Q: A tryptophan on a strand of the target, beside a methionine and a glutamate, faces the first helix of an 82-residue minibinder. The target is a nuclear transport factor 2 family protein from Reichenbachiella sp., possibly just one domain of it.

Target: MKKILTLLLLLTCSSFGYSQSAPSVQEEEAVKKLVIDTFQSLLSDYDSTKIDTYCTQDFILLEHGEVWNNDTIRYYITQALRNENRASRTNRFEFIKMEKSGDMIWVAYDNWATWTKDGEVVRKMHWLESVVAVKEEDTWKLKMMHSTRIANE

Starting binder: DERVREALVVLRFFLEVQAGLGDQGAPVALDMAKHRARQRGETLTDEEAEEIVEEAIEEAADDPDLQEAAEEMLAFLRRLRQ

How do they meet?

A: That tryptophan, W127, hydrogen-bonds to binder E16. The binder's second helix lies against target Y75 and Y76, and its charged residues pair with target E66 and R149. Every structure and outcome here comes from prediction, with nothing measured in an assay.

Q: The starting binder is the baseline. Do R to M at position 12, G to K at 20 and R to Q at 36 disrupt association?

A: Yes, predicted association is disrupted. Binder R12 lies against target H64, and neutral glutamine cannot replace R36's salt bridge to target E66. Lysine may also crowd the loop. The variant has no reliable pose, so these are inferences.

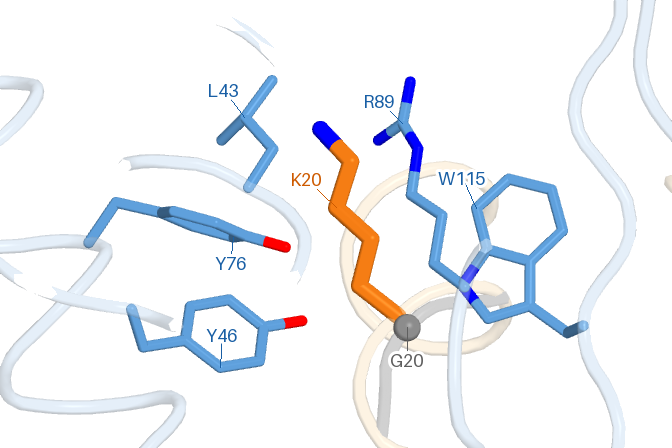
G to K at 20 near target Y46 and W115, with old side chains gray, new ones orange and target residues blue. Only one of the repeated predictions is pictured each time, with dashes for its possible hydrogen bonds; some don't hold up in repeat predictions, and the text doesn't count them.

Q: Do Q to E at position 24 and E to R at 71 leave affinity intact?

A: Yes, predicted affinity is about the same, so the baseline stays. Glutamate rests against target N83 like the similarly sized glutamine, and neither residue at 71 makes steady contact.

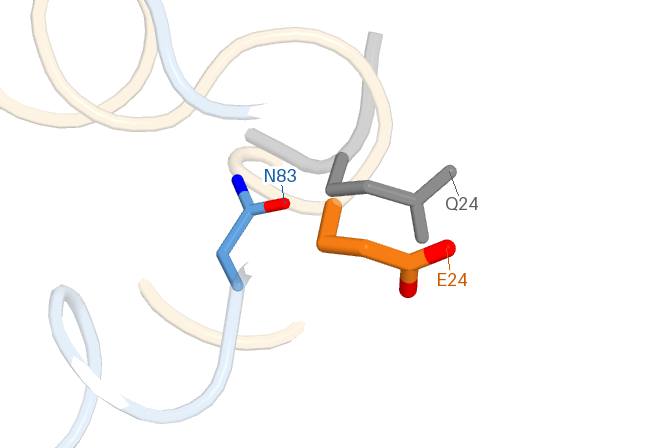
Q to E at 24 beside target N83.

Q: Estimate whether V to H at position 9, A to M at 19 and Q to S at 24 improve, impair or maintain binding.

A: They likely maintain it, and none is kept. Histidine adds hydrogen bonds to target E66 and the H64 backbone, while methionine keeps alanine's contacts with target W115 and R123. But the pose shifts, serine only grazes target N83, and binder L21 loses its backbone bond there. Gains and losses may cancel.

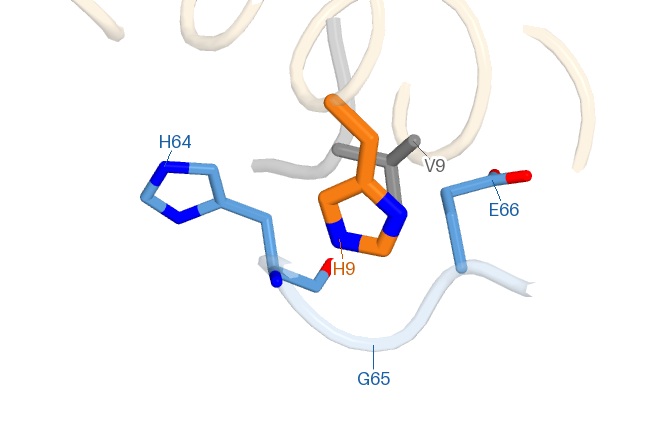
V to H at 9 beside target H64, G65 and E66.

Q: Would skipping V to L at position 17, L to M at 21 and R to I at 36 mean missing a better binder?

A: No, predicted binding declines, with no dependable pose. The first two mutations stay hydrophobic but reshape side chains touching target Y76, A80 and N83. Isoleucine removes the charge facing target E66.

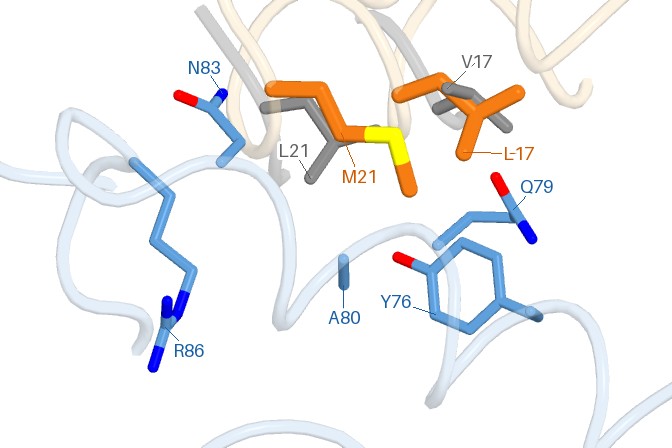
V to L at 17 and L to M at 21 near target Y76, A80 and N83.

Q: Which way do V to T at position 9, V to N at 17 and R to Y at 36 shift affinity?

A: Sharply downward, the prediction says. Polar groups replace valines that touch target E66 and Y76, and the salt bridge from 36 goes. With no trustworthy pose, the blame cannot be divided.

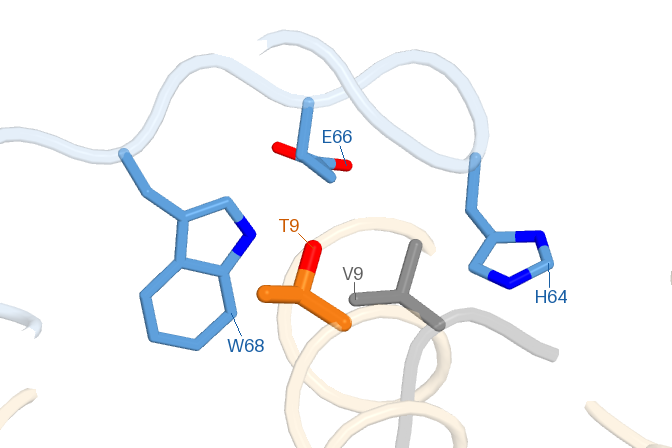
V to T at 9 near target H64, E66 and W68.

Q: Do R to T at position 36, D to N at 63 and D to N at 65 disrupt association?

A: Yes, modelled association weakens and the pose is uncertain. Asparagine keeps aspartate's shape without the charge that pairs with target R149, and threonine cannot form a salt bridge with target E66. Lost charge pairing is a plausible cause.

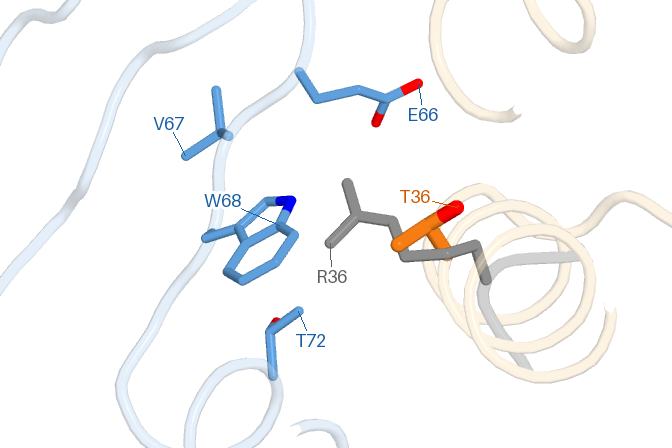
R to T at 36 near target E66 and W68.

Q: Do E to K at position 16 and M to L at 32 leave affinity intact?

A: No, predicted affinity drops steeply, leaving no clear pose. Lysine might seem suited to nearby target E63, but it cannot accept W127's hydrogen bond. Branched leucine may also fit target W68, Y75 and Y76 less well than flexible methionine.

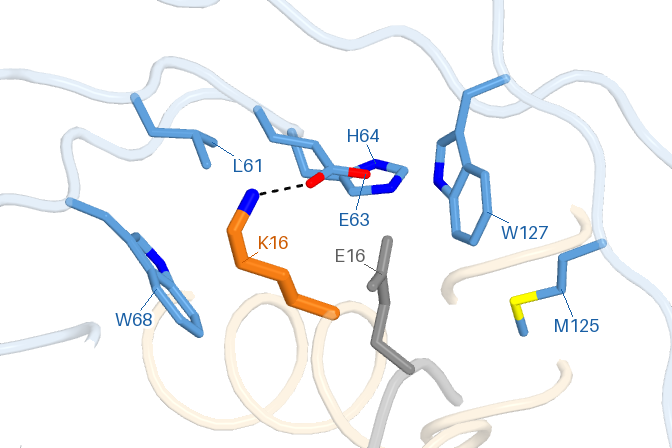
E to K at 16 near target E63 and W127.

Q: Do R to Y at position 12, D to N at 23 and D to L at 63 improve, impair or maintain binding?

A: They likely impair it badly, and no convincing pose emerges. Tyrosine puts a rigid ring near target H64, and leucine gives up a salt bridge to target R149. Binder D23 only brushes target K117.

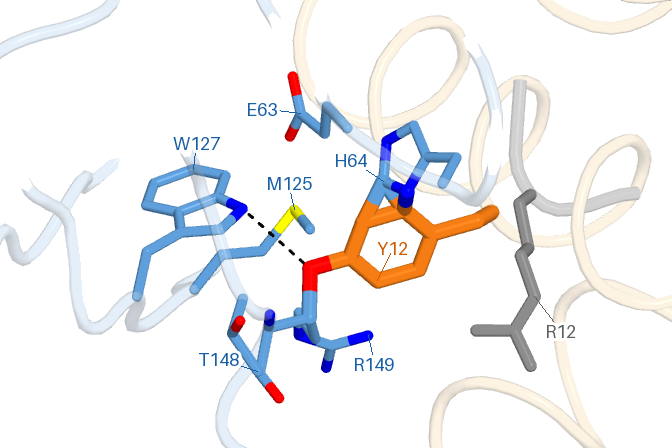
R to Y at 12 near target H64 and R149.

Q: Would dropping E to A at position 16 and D to F at 31 mean missing a better binder?

A: No, predicted binding declines severely. Alanine cannot hydrogen-bond to target W127, and phenylalanine adds bulk where aspartate skims target Y75 and Q79. Without a reliable pose, either could be responsible.

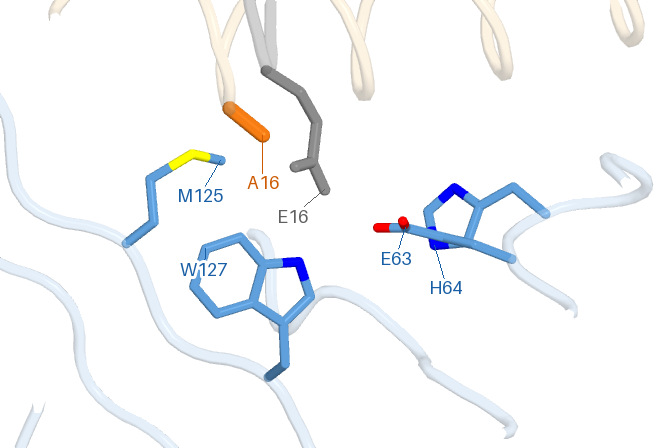
E to A at 16 near target M125 and W127.

Q: Predict how E to S at position 16, R to L at 36 and D to L at 65 shift affinity.

A: Downward; affinity likely drops, and the pose is unresolved. Serine is probably too short to reach target W127, and the leucines remove charges paired with target E66 and R149.

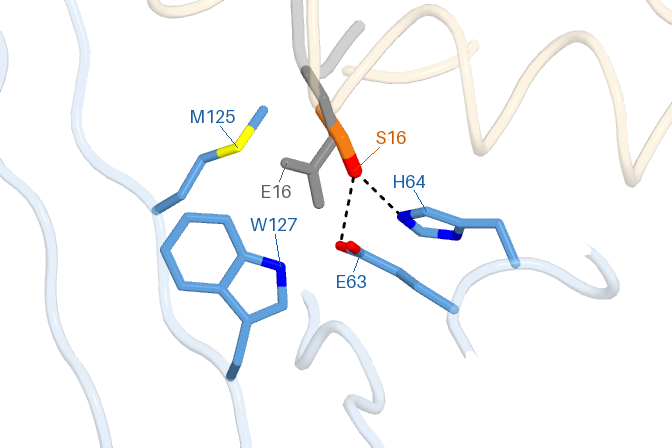
E to S at 16 near target H64 and W127.

Q: Do A to G at position 19 and Q to E at 24 disrupt association?

A: No, predicted association is strongly promoted, and this becomes the baseline. Glycine trades alanine's packing on target W115 and R123 for a backbone hydrogen bond to R123. Glutamate now bonds to the target's N85 backbone. The pose shifts: binder R5 gains a salt bridge to target E66, and F13 replaces V17 against target Y76. Glycine's flexibility may let the loop settle differently. Glutamate at 24 shows no gain in its earlier pairing, which points toward glycine, though they may cooperate.

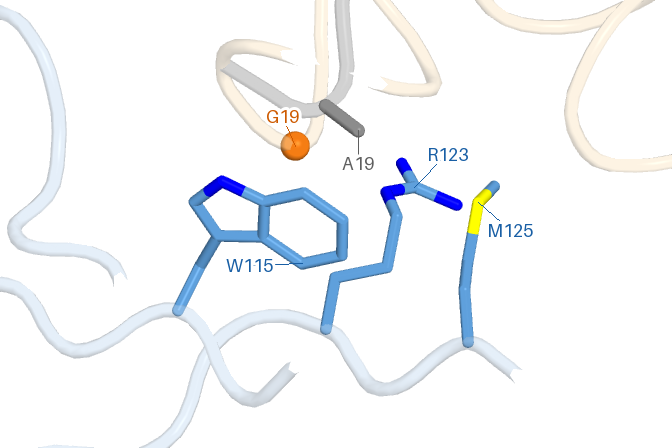
A to G at 19 beside target W115, R123 and M125.

Q: On that baseline, do R to Q at position 5, D to L at 31 and D to I at 65 leave affinity intact?

A: No, computed affinity falls greatly, with no credible pose. Each mutation removes charge pairing: position 5 with target E66, 31 with target R82, and 65 with target R123 and R149.

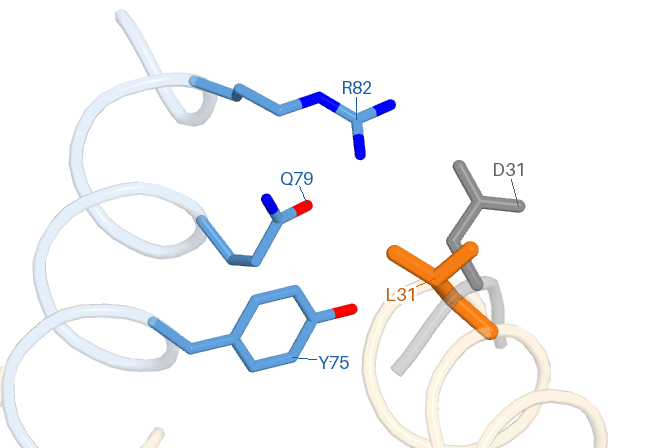
D to L at 31, overlaid on the baseline pose, near target Y75, Q79 and R82.

Q: Estimate the effect of E to D at position 16, G to P at 19 and E to D at 24.

A: They likely impair binding greatly. Aspartate at 16 keeps its hydrogen bonds to target H64 and W127 but loses packing on M125, and at 24 it loses the bond to target N85. Proline keeps the bond to target R123 and adds packing, yet binder L15 leaves target R123 and M125. Shorter reach and a stiffer loop may both contribute.

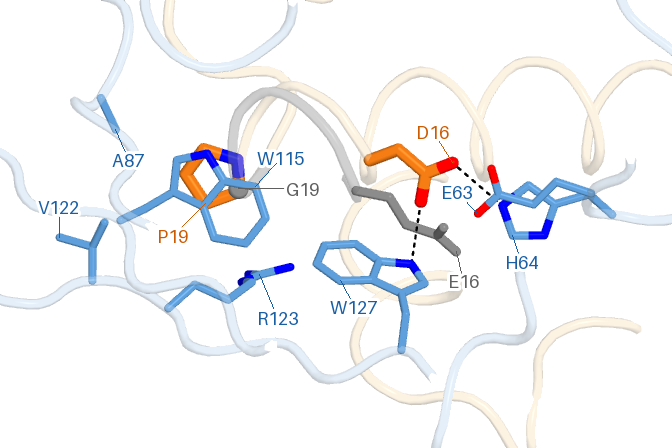
E to D at 16 and G to P at 19 near target W115, R123 and W127.

Q: Would omitting F to Y at position 13, E to L at 16 and V to A at 17 mean missing a better binder?

A: No, predicted binding is far weaker. Tyrosine bonds to the target's Y76 backbone but leaves A80. Leucine avoids repulsion from target E63 but forfeits hydrogen bonds to H64 and W127. Alanine loses valine's packing on target L43 and Y46, and binder Q18 also leaves Y46.

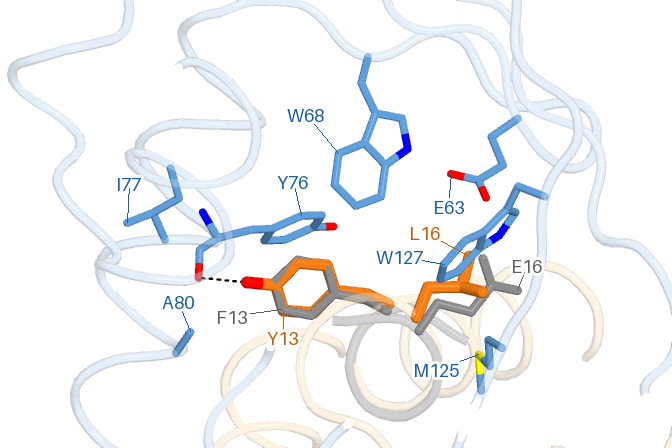
F to Y at 13 and E to L at 16 near target W68, Y76 and W127.

Q: Which way do F to Y at position 13 and L to P at 21 move affinity?

A: Downward; affinity likely drops. Tyrosine hydrogen-bonds to target E63, while proline, like leucine, hardly meets target N83. Binder R5, E16 and Q18 lose their bonds to target E66, W127 and Y46 respectively, perhaps outweighing the gain.

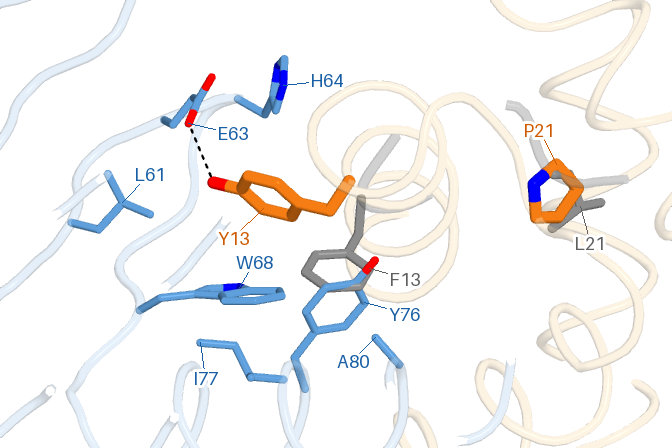
F to Y at 13 and L to P at 21, with target E63, W68 and Y76.

Q: Do D to S at position 1, V to I at 28 and E to R at 71 disrupt association?

A: No, predicted association is promoted, and all are kept. The larger isoleucine retains valine's contacts with target Q79 and R82 and reaches N83. Binder E6 no longer sits near like-charged target E66. Positions 1 and 71 make no steady contact, so isoleucine is a plausible contributor, but no variant isolates it.

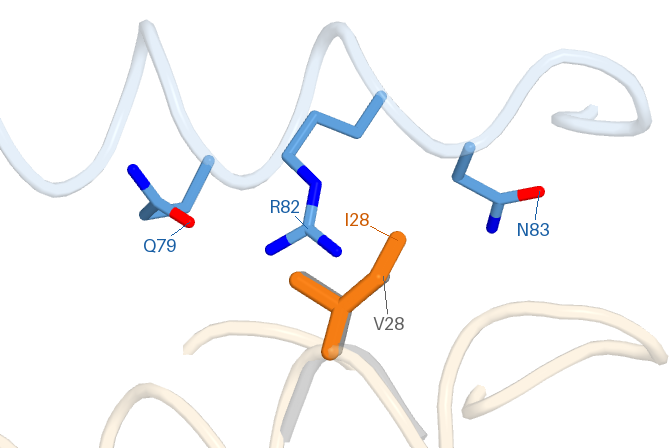
V to I at 28 beside target Q79, R82 and N83.

Q: Which design is best overall?

A: That one, carrying S1, G19, E24, I28 and R71. It has a confidently modelled interface and is predicted to bind far better than the start.

Final binder: SERVREALVVLRFFLEVQGGLGDEGAPIALDMAKHRARQRGETLTDEEAEEIVEEAIEEAADDPDLQEAAREMLAFLRRLRQ

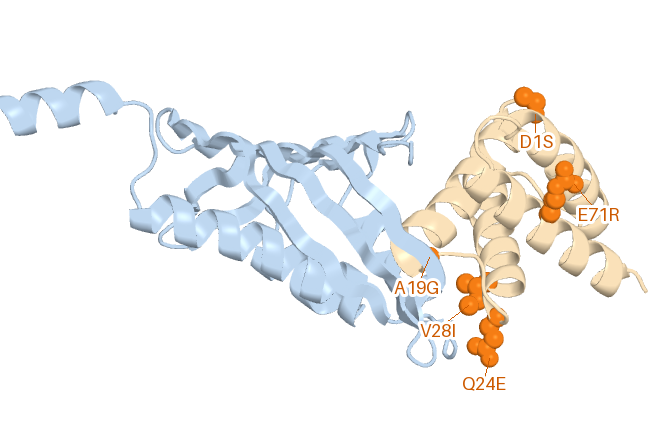
The final complex, target pale blue and binder pale orange, with changed side chains as orange spheres.

Q: What does this target want from a binder?

A: The predictions favor glutamate at 16, bonding to target H64 and W127, and a flexible glycine at 19, its backbone meeting target R123. They favor hydrophobic F13, L15, V17, I28 and M32 along the two helices, with polar Q18 bonding to target Y46 and N83. Charges should be complementary: arginines at 5 and 36 for target E66, and acids at 31, 63, 65 and 68 for target R82, R123 and R149.

They disfavor replacing E16, neutralizing those salt bridges, tyrosine at 13 and proline in the loop at 19 or 21. Each of those mutations comes bundled with others, so its individual cost remains uncertain.